Q: A lone tryptophan sits on a strand of the target, the double-stranded RNA-binding domain of ribonuclease 3 from Blochmanniella pennsylvanica. How does the starting nanobody meet it?

Target: DPKTRLQEYMQRRRLPLPVYWINQIIGEAHNQIFTINCQVSELTQPIIGCGSSRRRAEQNAAAKVLEALEH

Starting nanobody: ELQLVESGGGLVQAGGSLTVSCAASGFTIGDYHMGWSRQAPGKERELVAGILRSGLAIYADTVKGRFTISRDNAKNTLYLQMNSLKPEDTAMYYCARLVIDNTGTVSIDDYWGQGTQVTVSG

Predicted starting complex, target first:
């Protein structure tokens, strides 16, 4: 689970937890696309993830943040 | 006895600027995550900007670069400076406390003021 992995990554380094907030919700109630910002202290800009639910969009954003932190 | 009172709304031309403010009483705004939400006719309420206890400012993509959230702890007042206003920014603007759950997800607390109307013509 990318959210859990990102949380553990930050905790091991004694850094603040990530912050997630909704960017946009697009579409009809049964076919929505969520976009979510994820900000960590190591990056100057939030990274946007997307998914079919808020949780999935947060997971997508977290995965992208982890990828960015590894480079 | 907890109150949030928004003010400063009005009618402004597209491209113009406006500052809305929120006077808090009954609690110290610096002890909480605070933010602004808005609701346009026929739309759901959406988070516009937040300022966390740490001082970190967060923004919805639609206002990023144009809006600036700030607070004055001595006056117990939250501000939203809105620049480069667009007709799409027309909405009732609400001050609120924000909560962050144990995973880092930000949401708006149920505690809202009465709002201040911002109308952008243009």
């Amino acid at each position: 689970d990318p959210k859990t992995r990102l949380q553990e990554y930050m905790q091991r380094r004694r850094l603040p937890l990530p912050v997630y907030w909704i960017n946009q919700i697009i579409g009809e109630a049964h076919n929505q696309i969520f976009t979510i910002n994820c900000q960590v202290s190591e990056l100057t800009q939030p990274i946007i993830g997307c998914g079919s639910s808020r949780r999935r969009a947060e997971q997508n954003a977290a995965a992208k943040v982890l990828e960015a932190l590894e480079h | 006895e907890l109150q949030l009172v928004e003010s400063g709304g009005g009618l402004v031309q597209a491209g113009g600027s406006l500052t809305v403010s929120c006077a808090a009483s009954g609690f110290t705004i610096g002890d909480y995550h605070m933010g602004w939400s808005r609701q346009a006719p026929g739309k759901e309420r959406e988070l516009v900007a937040g300022i966390l206890r740490s001082g970190l400012a967060i923004y919805a993509d639609t206002v990023k670069g144009r809006f600036t959230i700030s607070r004055d702890n001595a006056k117990n007042t939250l501000y939203l400076q809105m620049n480069s206003l667009k007709p799409e920014d027309t909405a009732m603007y609400y001050c609120a406390r924000l909560v962050i759950d144990n995973t880092g997800t930000v949401s708006i607390d149920d505690y809202w003021g009465q709002g201040t109307q911002v109308t952008v013509s243009g």

A: Numbering sequentially along each chain, that is target W21, and binder L47 and I58 rest against it. The binder's CDR3 loop pairs backbones with target Y20 and reaches the helix residues K3, R54 and E58. All structures and outcomes here are computed predictions, not measurements.

Q: The first step is N102R, in CDR3. Does binding survive it intact?

A: Yes, predicted binding is about the same. Asparagine and arginine both only graze target Q7 and L17, so the added length and charge seem to find no partner. The starting design remains the current lead.

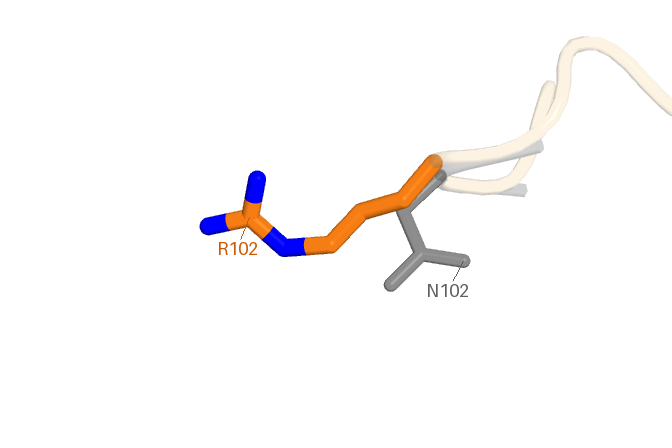
N102R is shown with the old side chain gray and the new one orange, and no target residue is near enough to be drawn in blue. Only one of the repeated predictions is pictured each time, with dashes for its possible hydrogen bonds; the discussion ignores those that don't recur across predictions.

Q: Does a variant combining A57L, N102R and S107D bind less well than the current lead?

A: No, it is predicted to bind better, and all three changes carry forward. In CDR3, S107 has no steady contact, whereas D107 forms a salt bridge with target R54. Position 57 in CDR2 still has no steady partner, and R102 still only grazes. Binder L56 settles against target V19, while binder K64 loses its hydrogen bond to target Q45. The salt bridge is a plausible contributor, but this step does not isolate it.

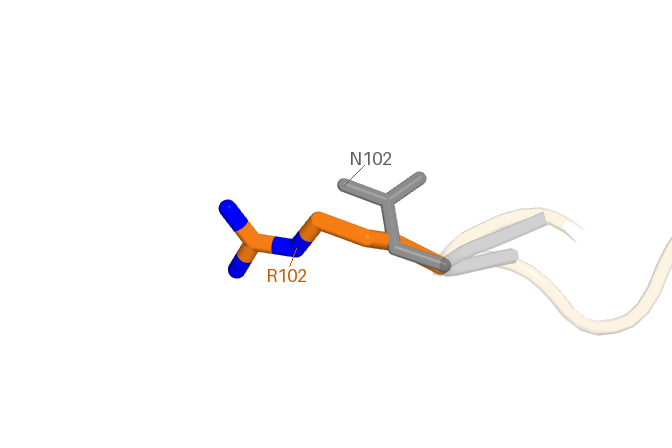
N102R is shown up close, with no target residue near enough to draw.

Q: Is the effect of G104L on affinity positive, negative, or null?

A: Negative, as modelled, so glycine stays. This CDR3 position keeps its backbone hydrogen bond with target Y20, and leucine adds packing against target L17, P18 and Y20. However, binder T105 and V106 lose their hydrogen bonds to target K3 and R54 respectively, and binder T103 now holds K3 through its backbone instead. Making room for a side chain probably disturbs the neighbours.

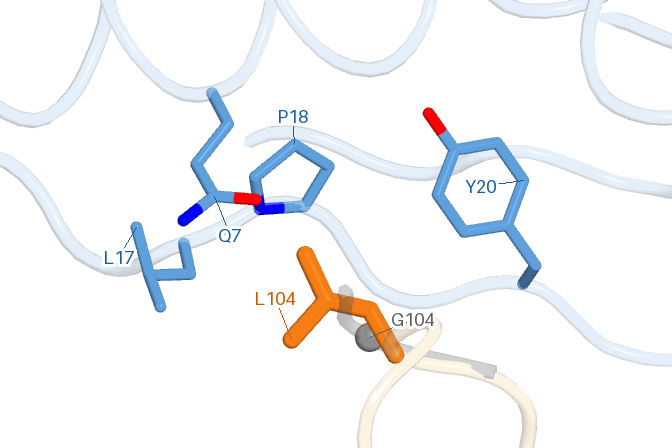
G104L is shown with target Q7, L17, P18 and Y20.

Q: How does I100Q alter the interaction?

A: It enhances the predicted interaction and joins the current lead. Isoleucine at this CDR3 position has no lasting contact, but glutamine's amide can donate a hydrogen bond, and it reaches the backbone of P18 in a target loop. The backbone of binder R102 also gains a bond to target Q7, although binder D61 loses one to target N23. The likely benefit is a better anchored CDR3.

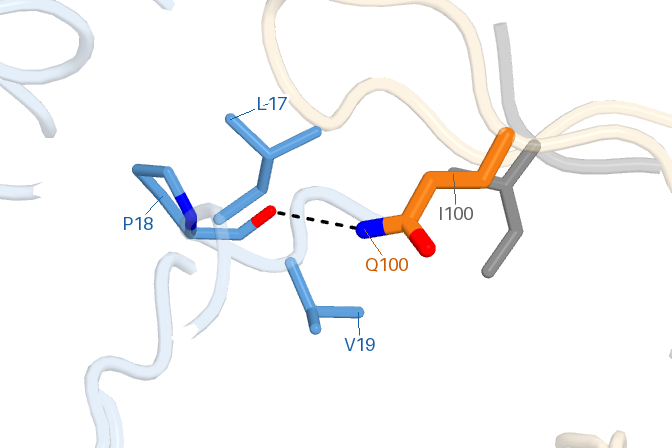
I100Q is shown with target L17, P18 and V19.

Q: What do Q100I, R102N and D107T together do to the strength of the complex?

A: They weaken it in the prediction, and none is kept. The hydrogen bonds to target P18 and Q7 disappear, and threonine only brushes target R54 where aspartate forms a salt bridge. Gains elsewhere, including binder L47 against target W21 and binder V106 against target Y20, apparently fall short. Undoing the helpful Q100 probably accounts for part of the loss.

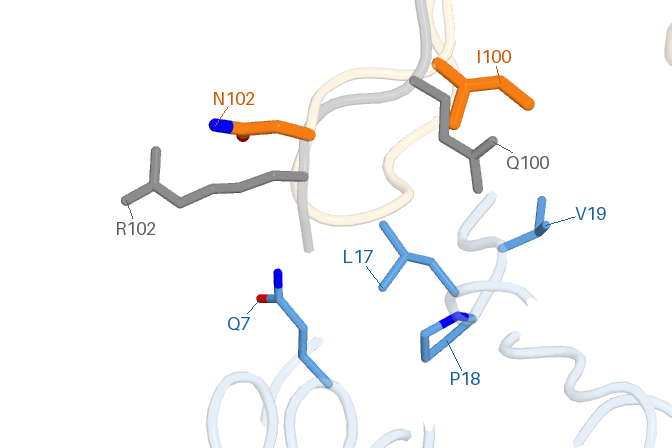
R102N and Q100I are shown with target Q7, L17, P18 and V19.

Q: Does R102G improve binding, or is it a liability?

A: Neither; it is computed to be neutral, and the current lead keeps arginine. The hydrogen bond to target Q7 comes from the backbone at this position, so glycine makes it too. The side chain appears to matter little.

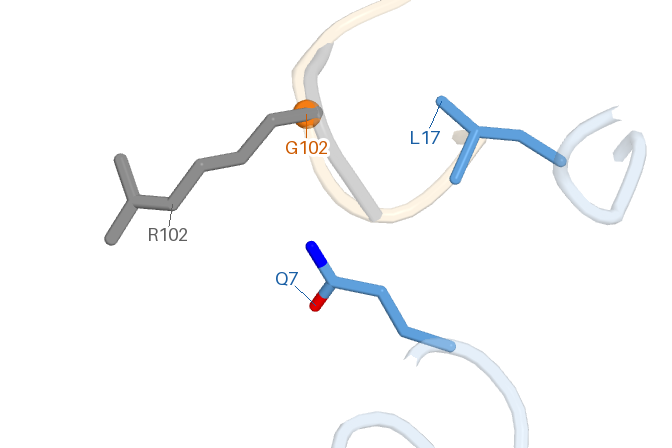
R102G is shown with target Q7 and L17.

Q: Does binding survive I58K, V106T and D107Q intact?

A: No, predicted binding weakens greatly, and the set is dropped. In the current lead, I58 lies against target W21, the V106 backbone bonds to target Y20 and R54, and D107 pairs with R54. The variant cannot be placed reliably, so its contacts are unknown. Two hydrophobic side chains turn polar and a negative charge disappears, but no single change can take the blame.

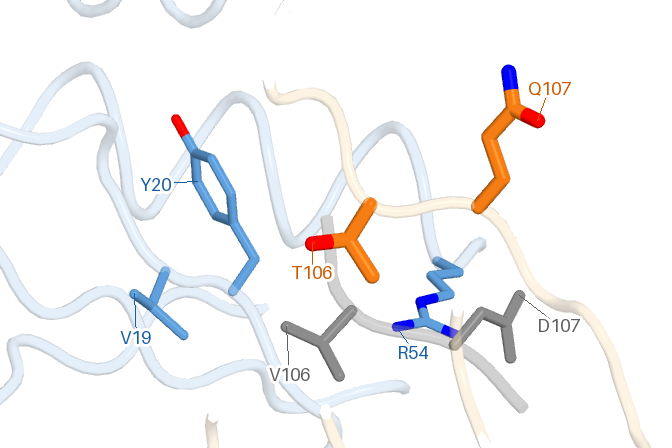
V106T and D107Q are laid onto the earlier design's pose, beside target V19, Y20 and R54.

Q: Does the I58W variant bind less well than the current lead?

A: Yes, it is expected to bind far less well, and it is set aside. Isoleucine's CDR2 contact with target W21 gives way to a complex with no dependable arrangement. Tryptophan is hydrophobic too, so its bulk or shape may be the problem.

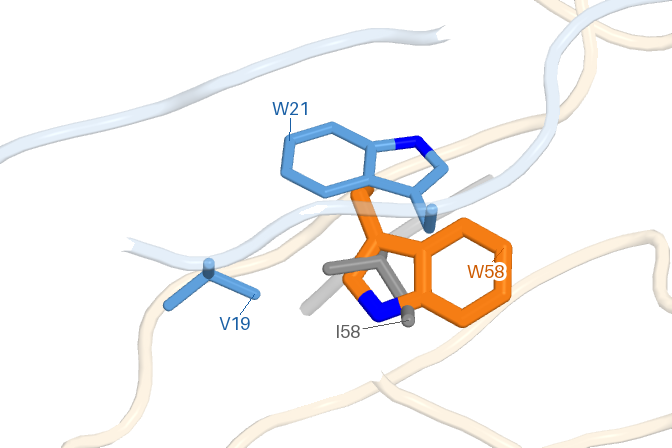
I58W is shown with target V19 and W21.

Q: Is the effect of I58V positive, negative, or null?

A: Negative for predicted affinity, so isoleucine stays. Valine still touches target W21 but, being one carbon smaller, may fill the space less snugly. Binder D61 also trades its backbone pairing with target N23 for a different hydrogen bond. With both larger and smaller residues faring worse, position 58 seems to need a close fit.

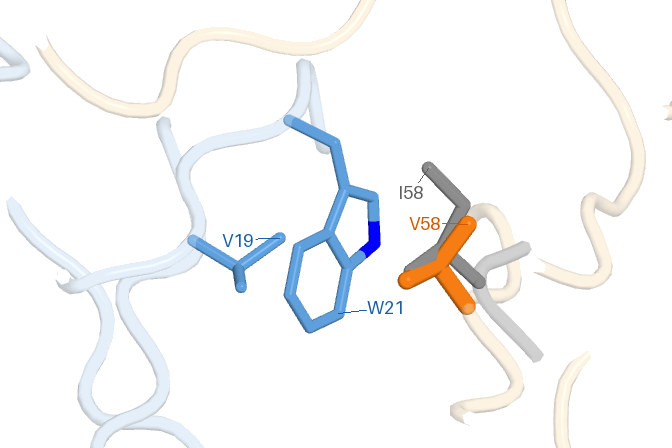
I58V is shown with target V19 and W21.

Q: What does G104Y do to the strength of the complex?

A: It weakens the modelled complex severely and is discarded. Glycine pairs backbones with target Y20, while the tyrosine variant has no trustworthy placement. Such a close backbone approach may leave no room for a ring.

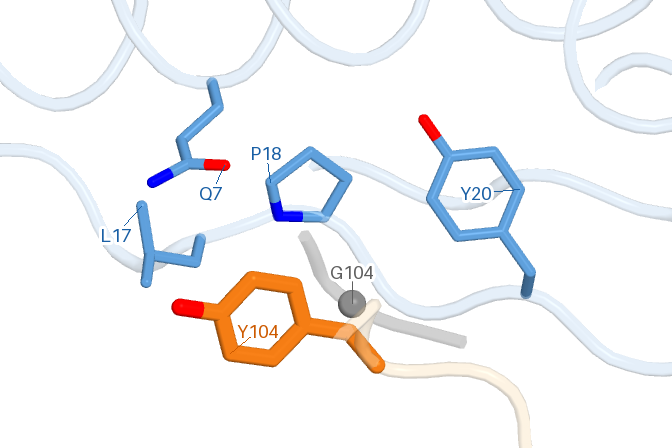
G104Y is shown with target Q7, L17, P18 and Y20.

Q: Does G104F improve binding, or is it a liability?

A: It is a large predicted liability, so glycine stays. Phenylalanine keeps the backbone bond with target Y20 and leans on target L17, but the nanobody shifts. Binder Y59 loses its hydrogen bond to target W21, and binder D61 loses its hold on target N23. Bulk here seems to buy local packing at the expense of contacts farther along the strand.

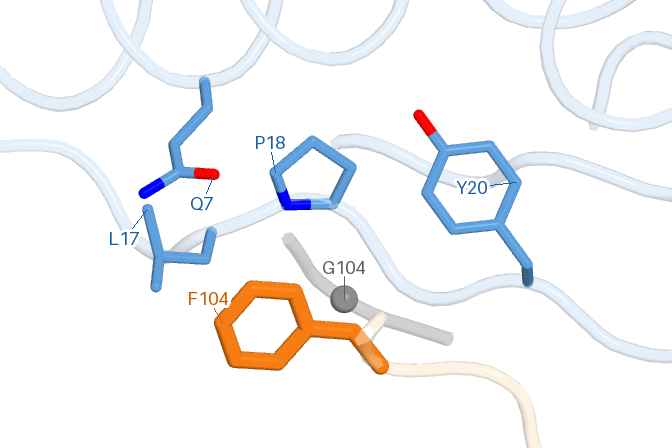
G104F is shown with target Q7, L17, P18 and Y20.

Q: Does binding survive L56E intact?

A: No, it is predicted to weaken, and leucine is retained. In CDR2, L56 rests on target V19, whereas glutamate only skims target V19 and Q39. A charged group is probably a poor substitute against that hydrophobic side chain.

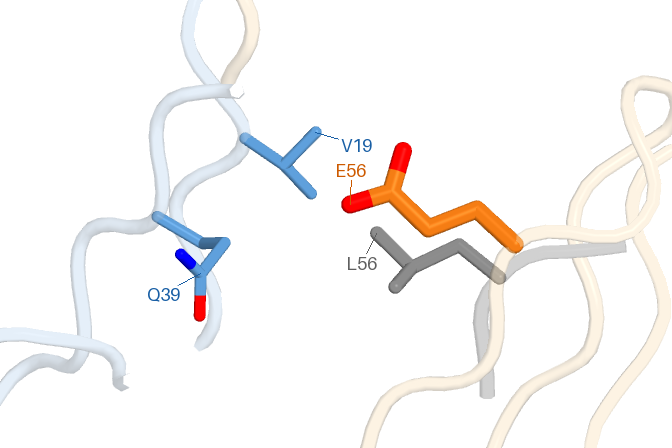
L56E is shown with target V19 and Q39.

Q: Does the V106F variant bind less well than the current lead?

A: Yes, far less well by prediction, so valine stays. The V106 backbone bonds to target Y20 and R54, and with phenylalanine no convincing complex emerges. The ring may keep the backbone from approaching, though there are no reliable contacts to confirm that.

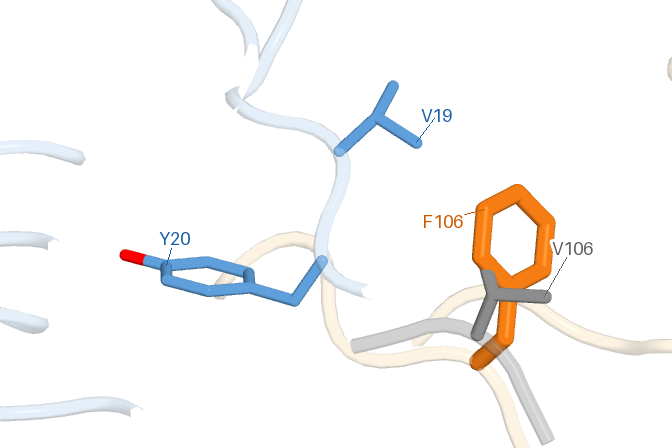
V106F is shown with target V19 and Y20.

Q: Is the effect of T105G on affinity positive, negative, or null?

A: The computed effect is negative, and the change is dropped. This CDR3 threonine hydrogen-bonds to target K3 and E58 and presses against E58. Glycine makes only glancing contact with target Y20, R54 and E58. Binder T103 gains packing on K3, but that apparently cannot replace the missing hydroxyl.

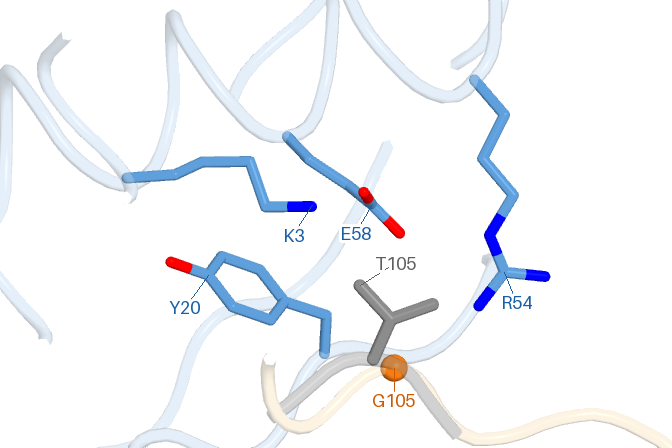
T105G is shown with target K3, Y20, R54 and E58.

Q: How does L56W alter the interaction?

A: The predicted interaction is diminished, so leucine stays. Tryptophan keeps the contact with target V19 and spreads onto Q39, V40 and S41. Meanwhile, binder D61 loses its backbone pairing with target N23, and binder R102 its bond to target Q7. The wider footprint may nudge the nanobody out of alignment.

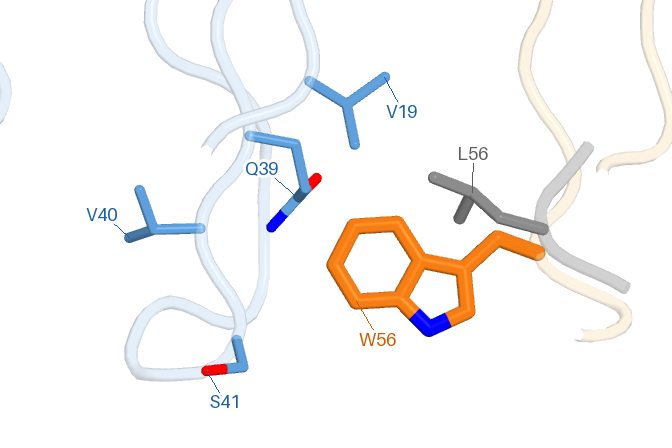
L56W is shown with target V19, Q39, V40 and S41.

Q: What does T105S do to the strength of the complex?

A: It strengthens the modelled complex and enters the current lead. Serine keeps the hydrogen bonds to target K3 and E58 while giving up threonine's packing on E58. Taken with the glycine result, this suggests the hydroxyl is the useful part. Losing the methyl may ease its fit, but the contacts alone do not explain the gain.

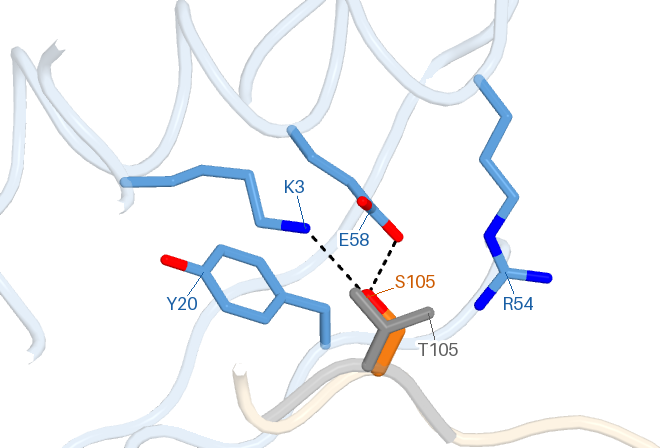
T105S is shown with target K3, Y20, R54 and E58.

Q: Does D107Y improve binding, or is it a liability?

A: Neither; predicted binding is about the same, and aspartate stays. Tyrosine lies against target R54 in place of the salt bridge. Binder L47 and T62 gain packing on target W21 and Q24 respectively, and binder D61 alters its bond to target N23. An aromatic ring can suit arginine's flat, charged group, which may help offset the lost ion pair.

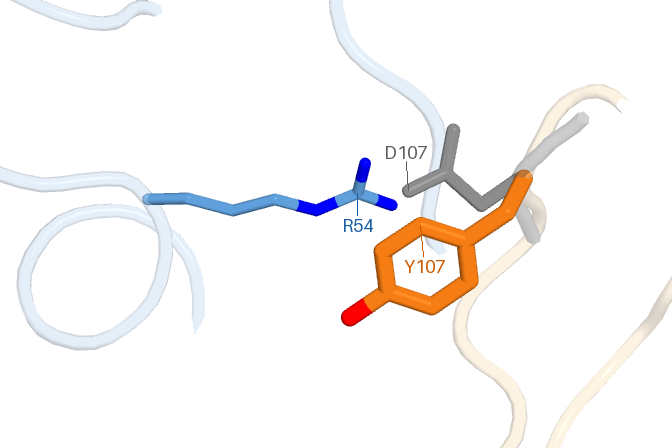
D107Y is shown with target R54.

Q: Which design is best overall?

A: The one carrying A57L, I100Q, N102R, T105S and S107D. It is predicted to bind far better than the start, with a confidently modelled interface.

Final nanobody: ELQLVESGGGLVQAGGSLTVSCAASGFTIGDYHMGWSRQAPGKERELVAGILRSGLLIYADTVKGRFTISRDNAKNTLYLQMNSLKPEDTAMYYCARLVQDRTGSVDIDDYWGQGTQVTVSG

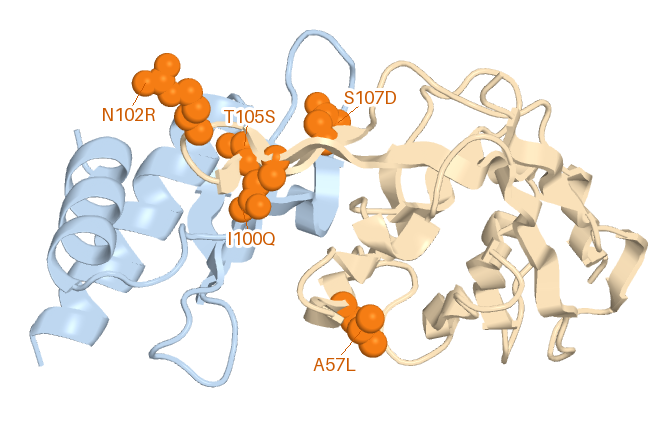
The whole final complex is shown with the target pale blue, the binder pale orange and the side chains that differ from the start as orange spheres.

Q: What does this target want from a binder?

A: The predictions favor backbone hydrogen bonds along the target's strand, from binder G104 and V106 to Y20, from Y59 to W21, and from framework D61 to N23. Beside these, they favor medium-sized hydrophobic side chains in CDR2, with L52 and L56 on target V19 and I58 on target W21.

In CDR3, they favor glutamine at 100 for the backbone of target P18, and a small hydroxyl side chain at 105 for target K3 and E58, with T103 also holding K3. Aspartate and tyrosine serve about equally at 107 against target R54, and position 102 is tolerant.

They disfavor replacing glycine at 104 with anything bulky, putting large rings at 56, 58 or 106, shortening I58, placing a negative charge at 56, or removing the hydroxyl at 105. Extra packing tends not to pay when it disturbs the backbone bonds.